User: One lysine on a helix of this target, an IPExxxVDY family protein from Persicobacter, faces a cluster of acidic side chains on my antibody Fv.

Target: MKKRRLLVENNYDFQLMGIVAPMRAYKMVWYINQAMRIAFAKQKECTVHPFGREPIDISFYTYEAPYGNYRFIENRAVKSPKGEIHYLIPELKEFDFLLYVQGEMHKDYFERLKNGLEQLSIVHYFKIFEVDRIKAKENLIF

Starting design: VH: QVQLQQSGTELKKPGASVKISCKATGYTFSFGDTEWIKQRPGHGLEWIGEIFLDMGATNYNENFKGKATFTANTSSNTVYMQLSSLTSEDSAVYYCARDIDKYGALYWGQGTLVTVSA VL: DIVMTQSQKFMSTSVGDRVSVTCKASQNIYYDLAWYQEKPGQSPKTLIYSASSRHSGVPDRFTGSASGTDFTLTITNVQSEDLAEYFCQQDSVFLRTFGGGTKLEIK

The two are predicted to dock like this:
């Protein structure tokens, strides 16, 4: 008799952007919070287990709104004990920060965030991604 | 090379105010923040706060709220720090500095000596 | 606030020696630490960033290392021009804080 496994589908129903800015994460978050009147808050580092790689610790911030959740993530992991530099999403290593919004109205909130970021000259560059085309996208589920 | 040029030495009486300038010259990155640090003999270094030139947003160490006020003239790439209601405890060298890399290293101005004496 | 402690206020050494300046953080700051050199009559200059990376133009006799919350600036083959005060600074969270400094004298 063949065992049936419950299939759990990973939820990639969120909007994602990468940000290039010459600033430490906590300064960038403070600036975003002031400029957009939102309240990203630092979370305890999370250990992520990338497929085929050593575990990495990721620094990130969250903002919980009534209709959506925002994450602001340092793409560069905390240095390993050996001093090695790793990335949450290696194919996006040119981006200092990854920002996403998830929730019932995430597309509308993401558009407002995008428009707000366009007004910030400290943001050198940002790019909106189709998450399905990112190889390491499962690393974003933490 | 990056240079932060500060205004010169100030001698003040208690109760006065002083305004220190910091002008960035010799580099192409004009965006970012300018930070201010107090160095008093025997008390080490204290971070006062920062101003983001782009939007004029300010962030102060709680210990300096009401003491220090930052302003900027973006057309001249110059920031100012005003210290109000001076006391002898405000006698120090004041540095402006910029963090233009993402690793938290600072480039320092030459310092401005402020002396407050009766 | 993150307190940065440099327990040695003064150190004396000779040209050619090896000396270590230590700095301890009151909580985990990962590798978010810089070392500065302040020579008499000069403003501070960056030696080390990210705990162990040398700033451009800094001689390789200056090295930084970290073990937990303990940070070390090591100067090998000390030169007479290394007469300075050395201090650490953390930039892990809002509100930069600095060590009290270590004055290095060269005999």
């Amino acid at each position: 008799m063949k065992k049936r496994r419950l299939l759990v589908e990973n939820n990639y129903d969120f909007q994602l952007m990468g940000i290039v800015a010459p600033m430490r994460a906590y300064k960038m978050v403070w600036y975003i919070n002031q400029a957009m009147r939102i309240a990203f808050a630092k979370q305890k580092e999370c250990t992520v287990h990338p497929f085929g790689r050593e575990p990495i610790d990721i620094s990130f911030y969250t903002y919980e709104a009534p209709y959506g959740n925002y994450r602001f993530i340092e793409n560069r992991a905390v240095k390993s004990p050996k001093g090695e530099i790793h990335y949450l999403i290696p194919e996006l290593k040119e981006f200092d920060f990854l920002l996403y919004v998830q929730g019932e109205m995430h597309k509308d909130y993401f558009e407002r965030l995008k428009n707000g970021l366009e007004q910030l000259s400290i943001v050198h560059y940002f790019k909106i991604f189709e998450v399905d085309r990112i190889k390491a996208k499962e690393n974003l589920i933490f | 090379q990056v240079q932060l040029q500060q205004s010169g030495t100030e001698l003040k009486k208690p109760g006065a105010s002083v305004k220190i300038s910091c002008k960035a010259t010799g580099y192409t990155f004009s965006f970012g923040d300018t930070e201010w640090i107090k160095q008093r003999p025997g008390h080490g270094l204290e971070w006062i706060g920062e101003i983001f030139l782009d939007m004029g947003a300010t962030n102060y160490n709680e210990n300096f709220k009401g003491k220090a006020t930052f302003t900027a003239n973006t057309s001249s790439n110059t920031v100012y720090m005003q210290l109000s209601s001076l006391t002898s405890e405000d006698s120090a060298v004041y540095y402006c500095a910029r963090d233009i890399d993402k690793y938290g290293a600072l480039y320092w101005g030459q310092g401005t000596l402020v002396t407050v004496s009766a | 606030d993150i307190v940065m402690t440099q327990s040695q206020k003064f150190m004396s050494t000779s040209v050619g020696d090896r000396v270590s300046v230590t700095c301890k953080a009151s909580q985990n700051i990962y590798y978010d630490l810089a070392w500065y050199q302040e020579k008499p009559g000069q403003s501070p200059k960056t030696l080390i960033y990210s705990a162990s990376s040398r700033h451009s133009g800094v001689p390789d006799r200056f090295t930084g290392s970290a073990s937990g919350t303990d940070f070390t600036l090591t100067i090998t083959n000390v030169q007479s021009e290394d007469l300075a005060e050395y201090f650490c600074q953390q930039d892990s969270v809002f509100l930069r804080t600095f060590g009290g400094g270590t004055k290095l004298e060269i005999k």

How should I read the effects of mutations here?

Advisor: Every structure and outcome comes from a computed prediction, with no lab measurement behind it. Numbering runs sequentially along each chain. Antibody residues carry VH or VL, and the rest, like that lysine, K27, are the target's.

User: VH D99, in CDR-H3, forms a salt bridge with K27. Does VH D99->Y at least match the starting design?

Advisor: No, it is predicted to fall far short. No reliable pose emerges. A bulky, neutral ring probably cannot replace a compact carboxylate beside the lysine.

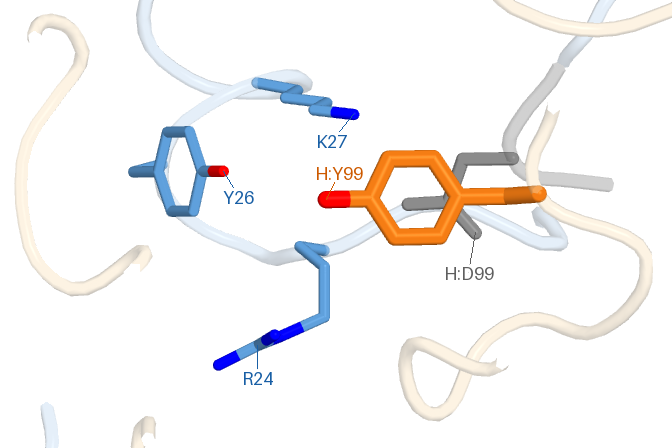
VH D99->Y near target R24, Y26 and K27, with the old side chain gray, the new one orange and target residues blue. In every panel, a dashed line is a polar contact in that particular model; the text follows the consensus of the predictions, so the two can differ.

User: VH M55, in CDR-H2, rests against target Y31. Does VH M55->I bind less or more avidly?

Advisor: More avidly, by prediction. Isoleucine keeps Y31 and also reaches A35, while nearby VH F52 picks up I122. A stiffer, branched side chain may sit better on this helix face. The mutation is kept.

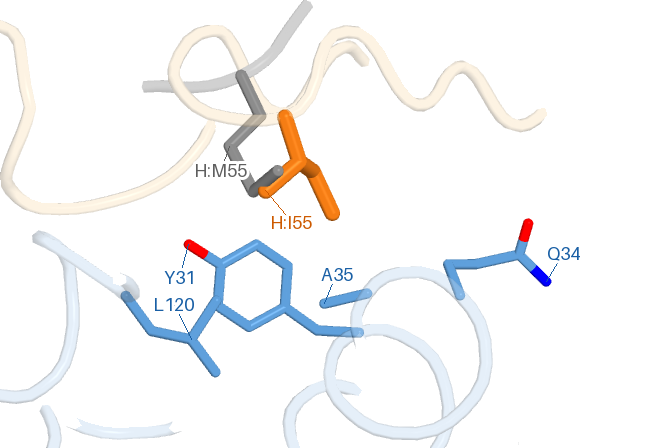
VH M55->I with target Y31, Q34, A35 and L120.

User: VL F94, in CDR-L3, lies against Y26. Is binding gained or reduced with VL F94->Y?

Advisor: Gained, in the model. Tyrosine contacts K27 and W30 as well as Y26, so broader coverage of the helix is the likely benefit. It joins the best design so far.

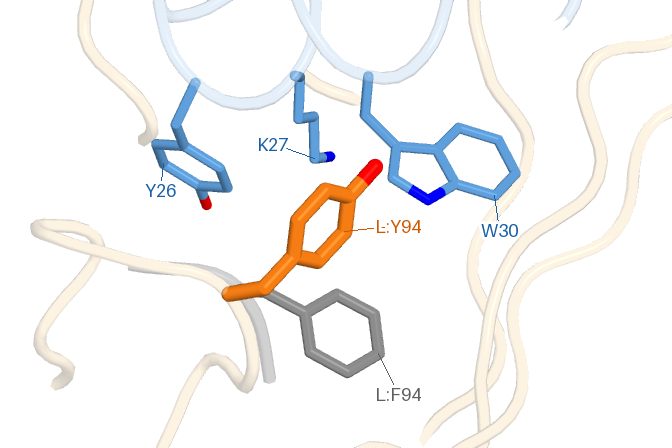
VL F94->Y with target Y26, K27 and W30.

User: VH K102, in CDR-H3, touches M23 and pairs with D96. Can VH K102->R out-bind the best design so far?

Advisor: No, the prediction is roughly a tie. Arginine preserves both interactions, but sits near the positive R76, which loses its hydrogen bond to VH Y103. Either basic residue seems to serve D96, and lysine stays.

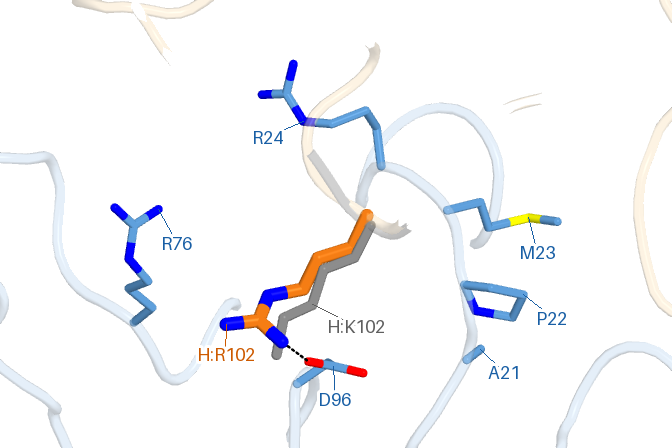
VH K102->R with target P22, M23, R76 and D96.

User: VL V93 only grazes Y26, and VH K102 still meets M23 and D96. Does VH K102->R/VL V93->D reach the level of the best design so far?

Advisor: Yes, and it is predicted to surpass it. The aspartate settles against Y26, and the arginine adds P22 while keeping M23 and D96. Since arginine alone ties, the gain may come from the aspartate or from the pairing. Both are carried forward.

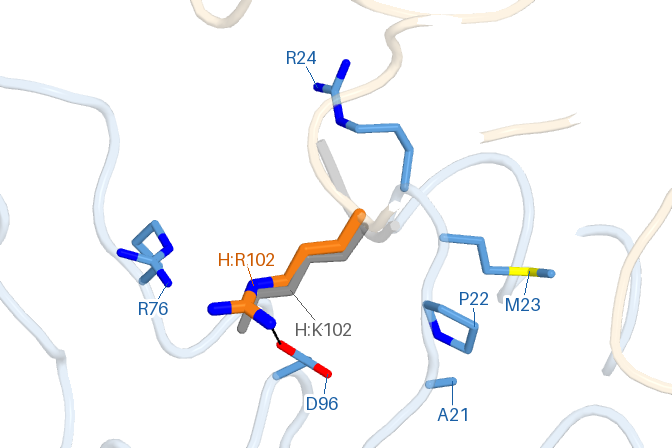
VH K102->R with target P22, M23, R24 and D96.

User: VH F31, in CDR-H1, leans on S121. Is the VH F31->L variant a weaker or stronger binder?

Advisor: About equal, as modelled. Leucine hardly reaches S121, which suggests that this contact contributes little. Phenylalanine remains.

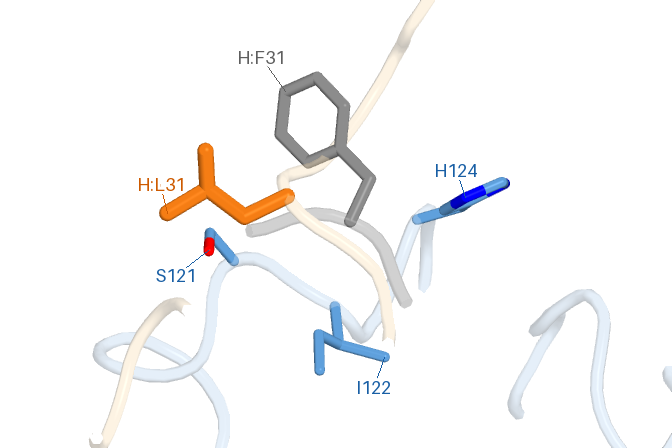
VH F31->L with target S121, I122 and H124.

User: VH D33 forms a salt bridge with K27, while VL R96 puts a like charge near it. Does VH D33->N/VL R96->L gain or lose binding?

Advisor: It loses a great deal of predicted binding. Both new residues only brush the target, and VL Y94 slips off K27. Losing the salt bridge plausibly outweighs any relief from repulsion, though the two mutations cannot be judged separately.

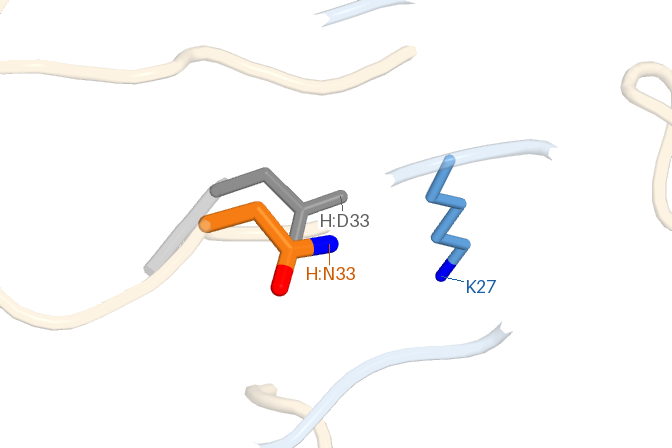
VH D33->N with target K27.

User: VL Y31, in CDR-L1, lies against K79, and VH F31 against S121. Can VH F31->L/VL Y31->N beat the best design so far?

Advisor: No, they come out about level in the prediction. Leucine has no lasting contact, and asparagine just skims K79. Neither ring appears essential, but the variant is not adopted.

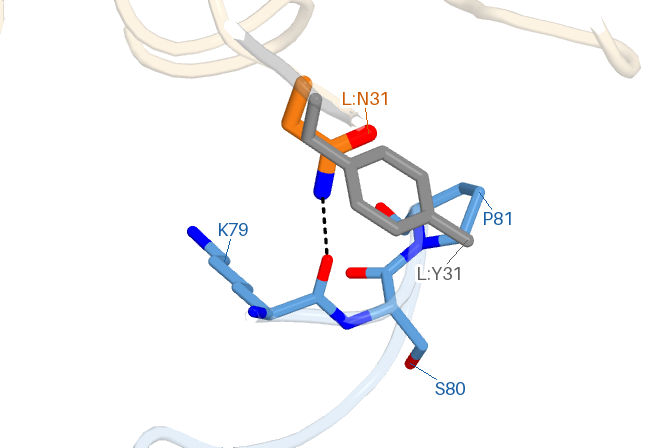
VL Y31->N with target K79, S80 and P81.

User: VL D91, in CDR-L3, holds R24 through a salt bridge and a backbone hydrogen bond, and touches Y26. I need at least an equal of the best design so far. Is VL D91->R one?

Advisor: No, it is computed to be far worse. The model cannot place the antibody with confidence. Reversing the charge probably turns attraction to R24 into repulsion, with extra bulk besides.

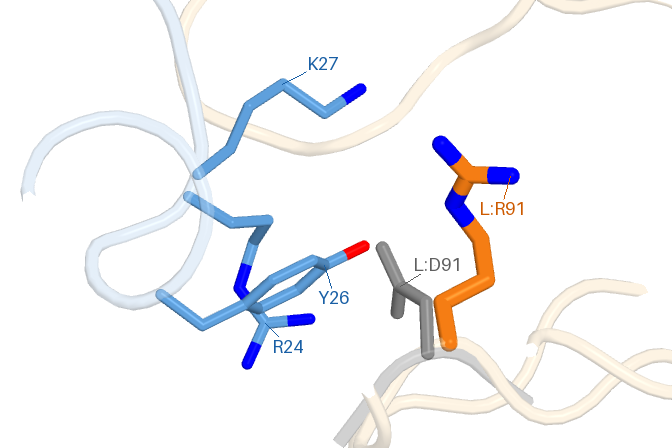
VL D91->R, overlaid on the earlier design's pose, with target R24, Y26 and K27.

User: VL Y30 hydrogen-bonds to E45 and rests on it and V78. VH L106, in CDR-H3, has no stable target contact. Does VH L106->G/VL Y30->K bind less or more avidly?

Advisor: Much less avidly, the model predicts. Lysine makes a salt bridge with E45 but gives up the ring's packing, and glycine stays clear of the target. Elsewhere, VH E50 loses its bridge to K27, and CDR-H2 loosens around S121 and I122. The missing ring or a more flexible CDR-H3 could be responsible.

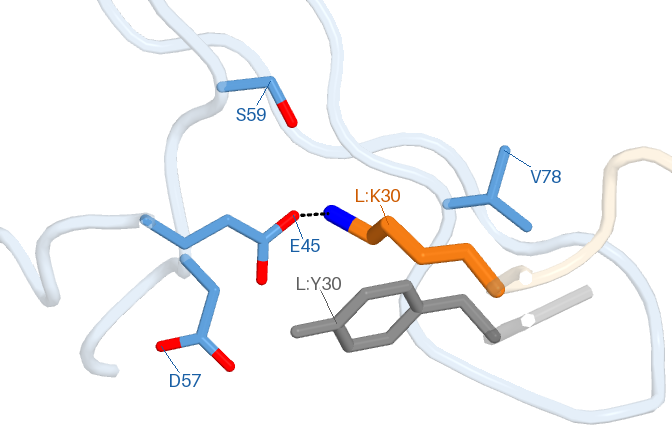
VL Y30->K with target E45, D57, S59 and V78.

User: With VL Y30 still on E45 and V78, is binding gained or reduced by VL Y30->W?

Advisor: Neither; predicted binding is essentially unchanged. Tryptophan reproduces the packing and the hydrogen bond, so either aromatic donor seems to fit. Tyrosine stays.

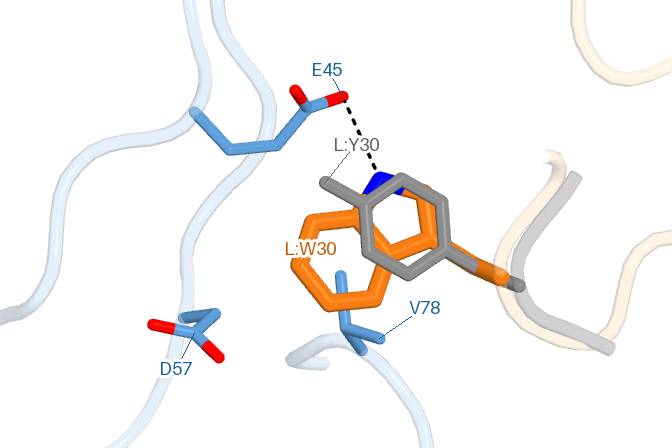
VL Y30->W with target E45, D57 and V78.

User: VH E35 forms a salt bridge with K27, and VL S50, in CDR-L2, is just within reach of K79. Can VH E35->P/VL S50->Y outdo the best design so far?

Advisor: No, the prediction puts it far behind. There is no dependable pose to inspect. Proline removes a partner of K27 and may distort the local backbone, while tyrosine may crowd the K79 loop. Either could be the cause.

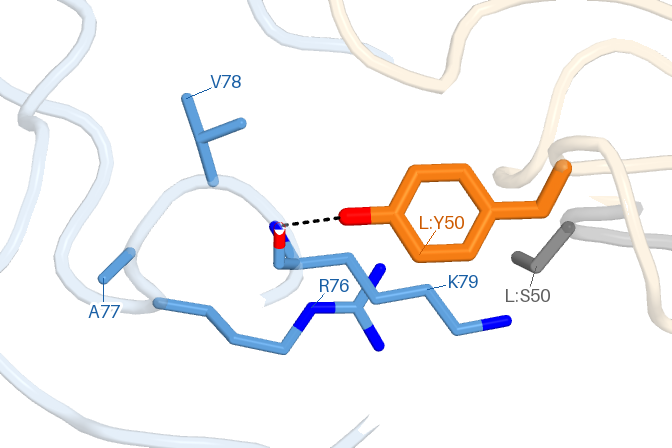
VL S50->Y with target R76, A77, V78 and K79.

User: VH R102 lies along P22 and M23 and pairs with D96. Does VH R102->I keep up with the best design so far?

Advisor: No, it is expected to bind more weakly. Isoleucine retains P22 and M23 and gains a backbone hydrogen bond to R24, but loses D96. The positive charge shared by lysine and arginine appears to be what counts.

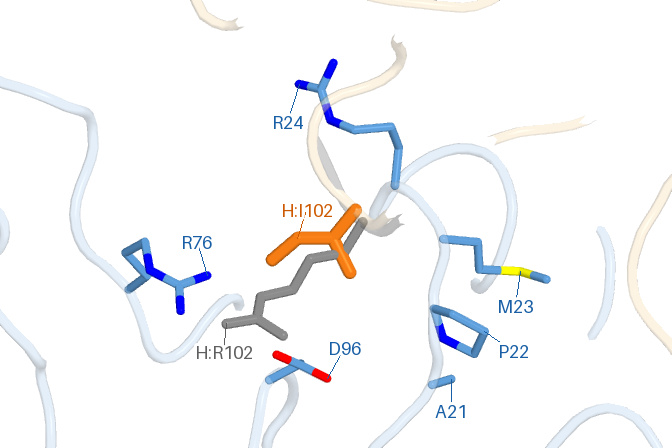
VH R102->I with target P22, M23, R24 and D96.

User: VL D32, in CDR-L1, sits against R24 in a salt bridge. Does VL D32->E bind less or more tightly?

Advisor: Less tightly, as modelled. Glutamate makes the same contacts, so they do not explain the drop. Its extra length may strain the fit.

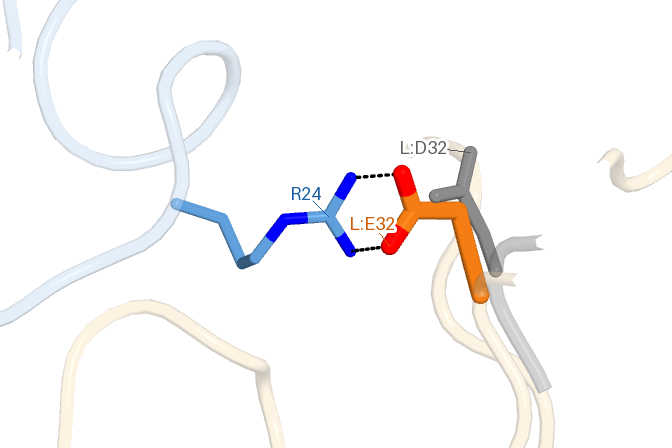
VL D32->E with target R24.

User: VH D54 hydrogen-bonds to target Y31 and the S121 backbone, and touches I122. VH D101 grazes P22 and M23. Is binding gained or reduced with VH D54->E/VH D101->L?

Advisor: Sharply reduced, in the prediction. No trustworthy pose forms. Glutamate may overshoot the hydrogen bonds, or leucine may reshape CDR-H3; this variant cannot distinguish the two.

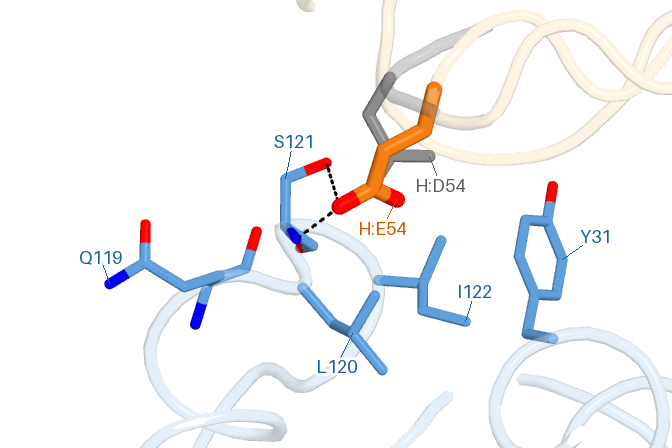
VH D54->E with target Y31, L120, S121 and I122.

User: Which design is best overall, and what does this target want?

Advisor: The best carries VH M55->I/VH K102->R/VL F94->Y/VL V93->D. It is predicted to bind far better than the start, with a confidently modelled interface.

Final design: VH: QVQLQQSGTELKKPGASVKISCKATGYTFSFGDTEWIKQRPGHGLEWIGEIFLDIGATNYNENFKGKATFTANTSSNTVYMQLSSLTSEDSAVYYCARDIDRYGALYWGQGTLVTVSA VL: DIVMTQSQKFMSTSVGDRVSVTCKASQNIYYDLAWYQEKPGQSPKTLIYSASSRHSGVPDRFTGSASGTDFTLTITNVQSEDLAEYFCQQDSDYLRTFGGGTKLEIK

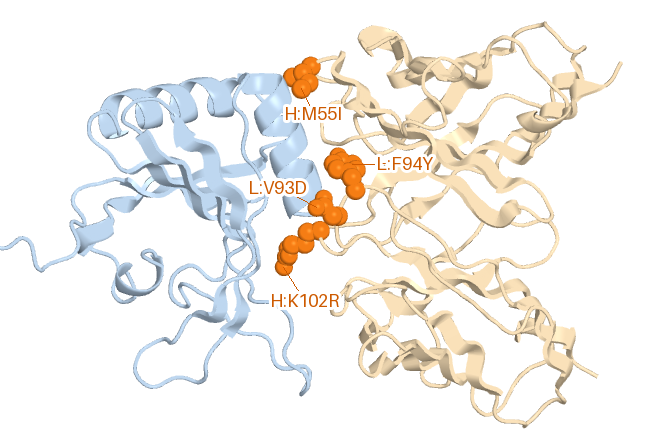
The whole final complex, with the target pale blue, the binder pale orange and side chains that differ from the start as orange spheres.

The predictions favor acids around the target's basic residues: VH D33, VH E35, VH E50 and VH D99 for K27, and aspartates at VL 32 and VL 91 for R24. Target D96 is best met by a basic side chain at VH 102.

Around these charges, they favor close packing on the helix, with VH F52 and VH I55 on target Y31, and VL Y94 and VL D93 on Y26. An aromatic hydrogen-bond donor at VL 30 suits E45 and V78, while VH 31 and VL 31 tolerate smaller residues.

They argue against neutralizing or reversing the salt-bridging residues, and against lengthening VL D32. VH D54 and VH L106 are also safest left alone, though that evidence comes only from paired mutations.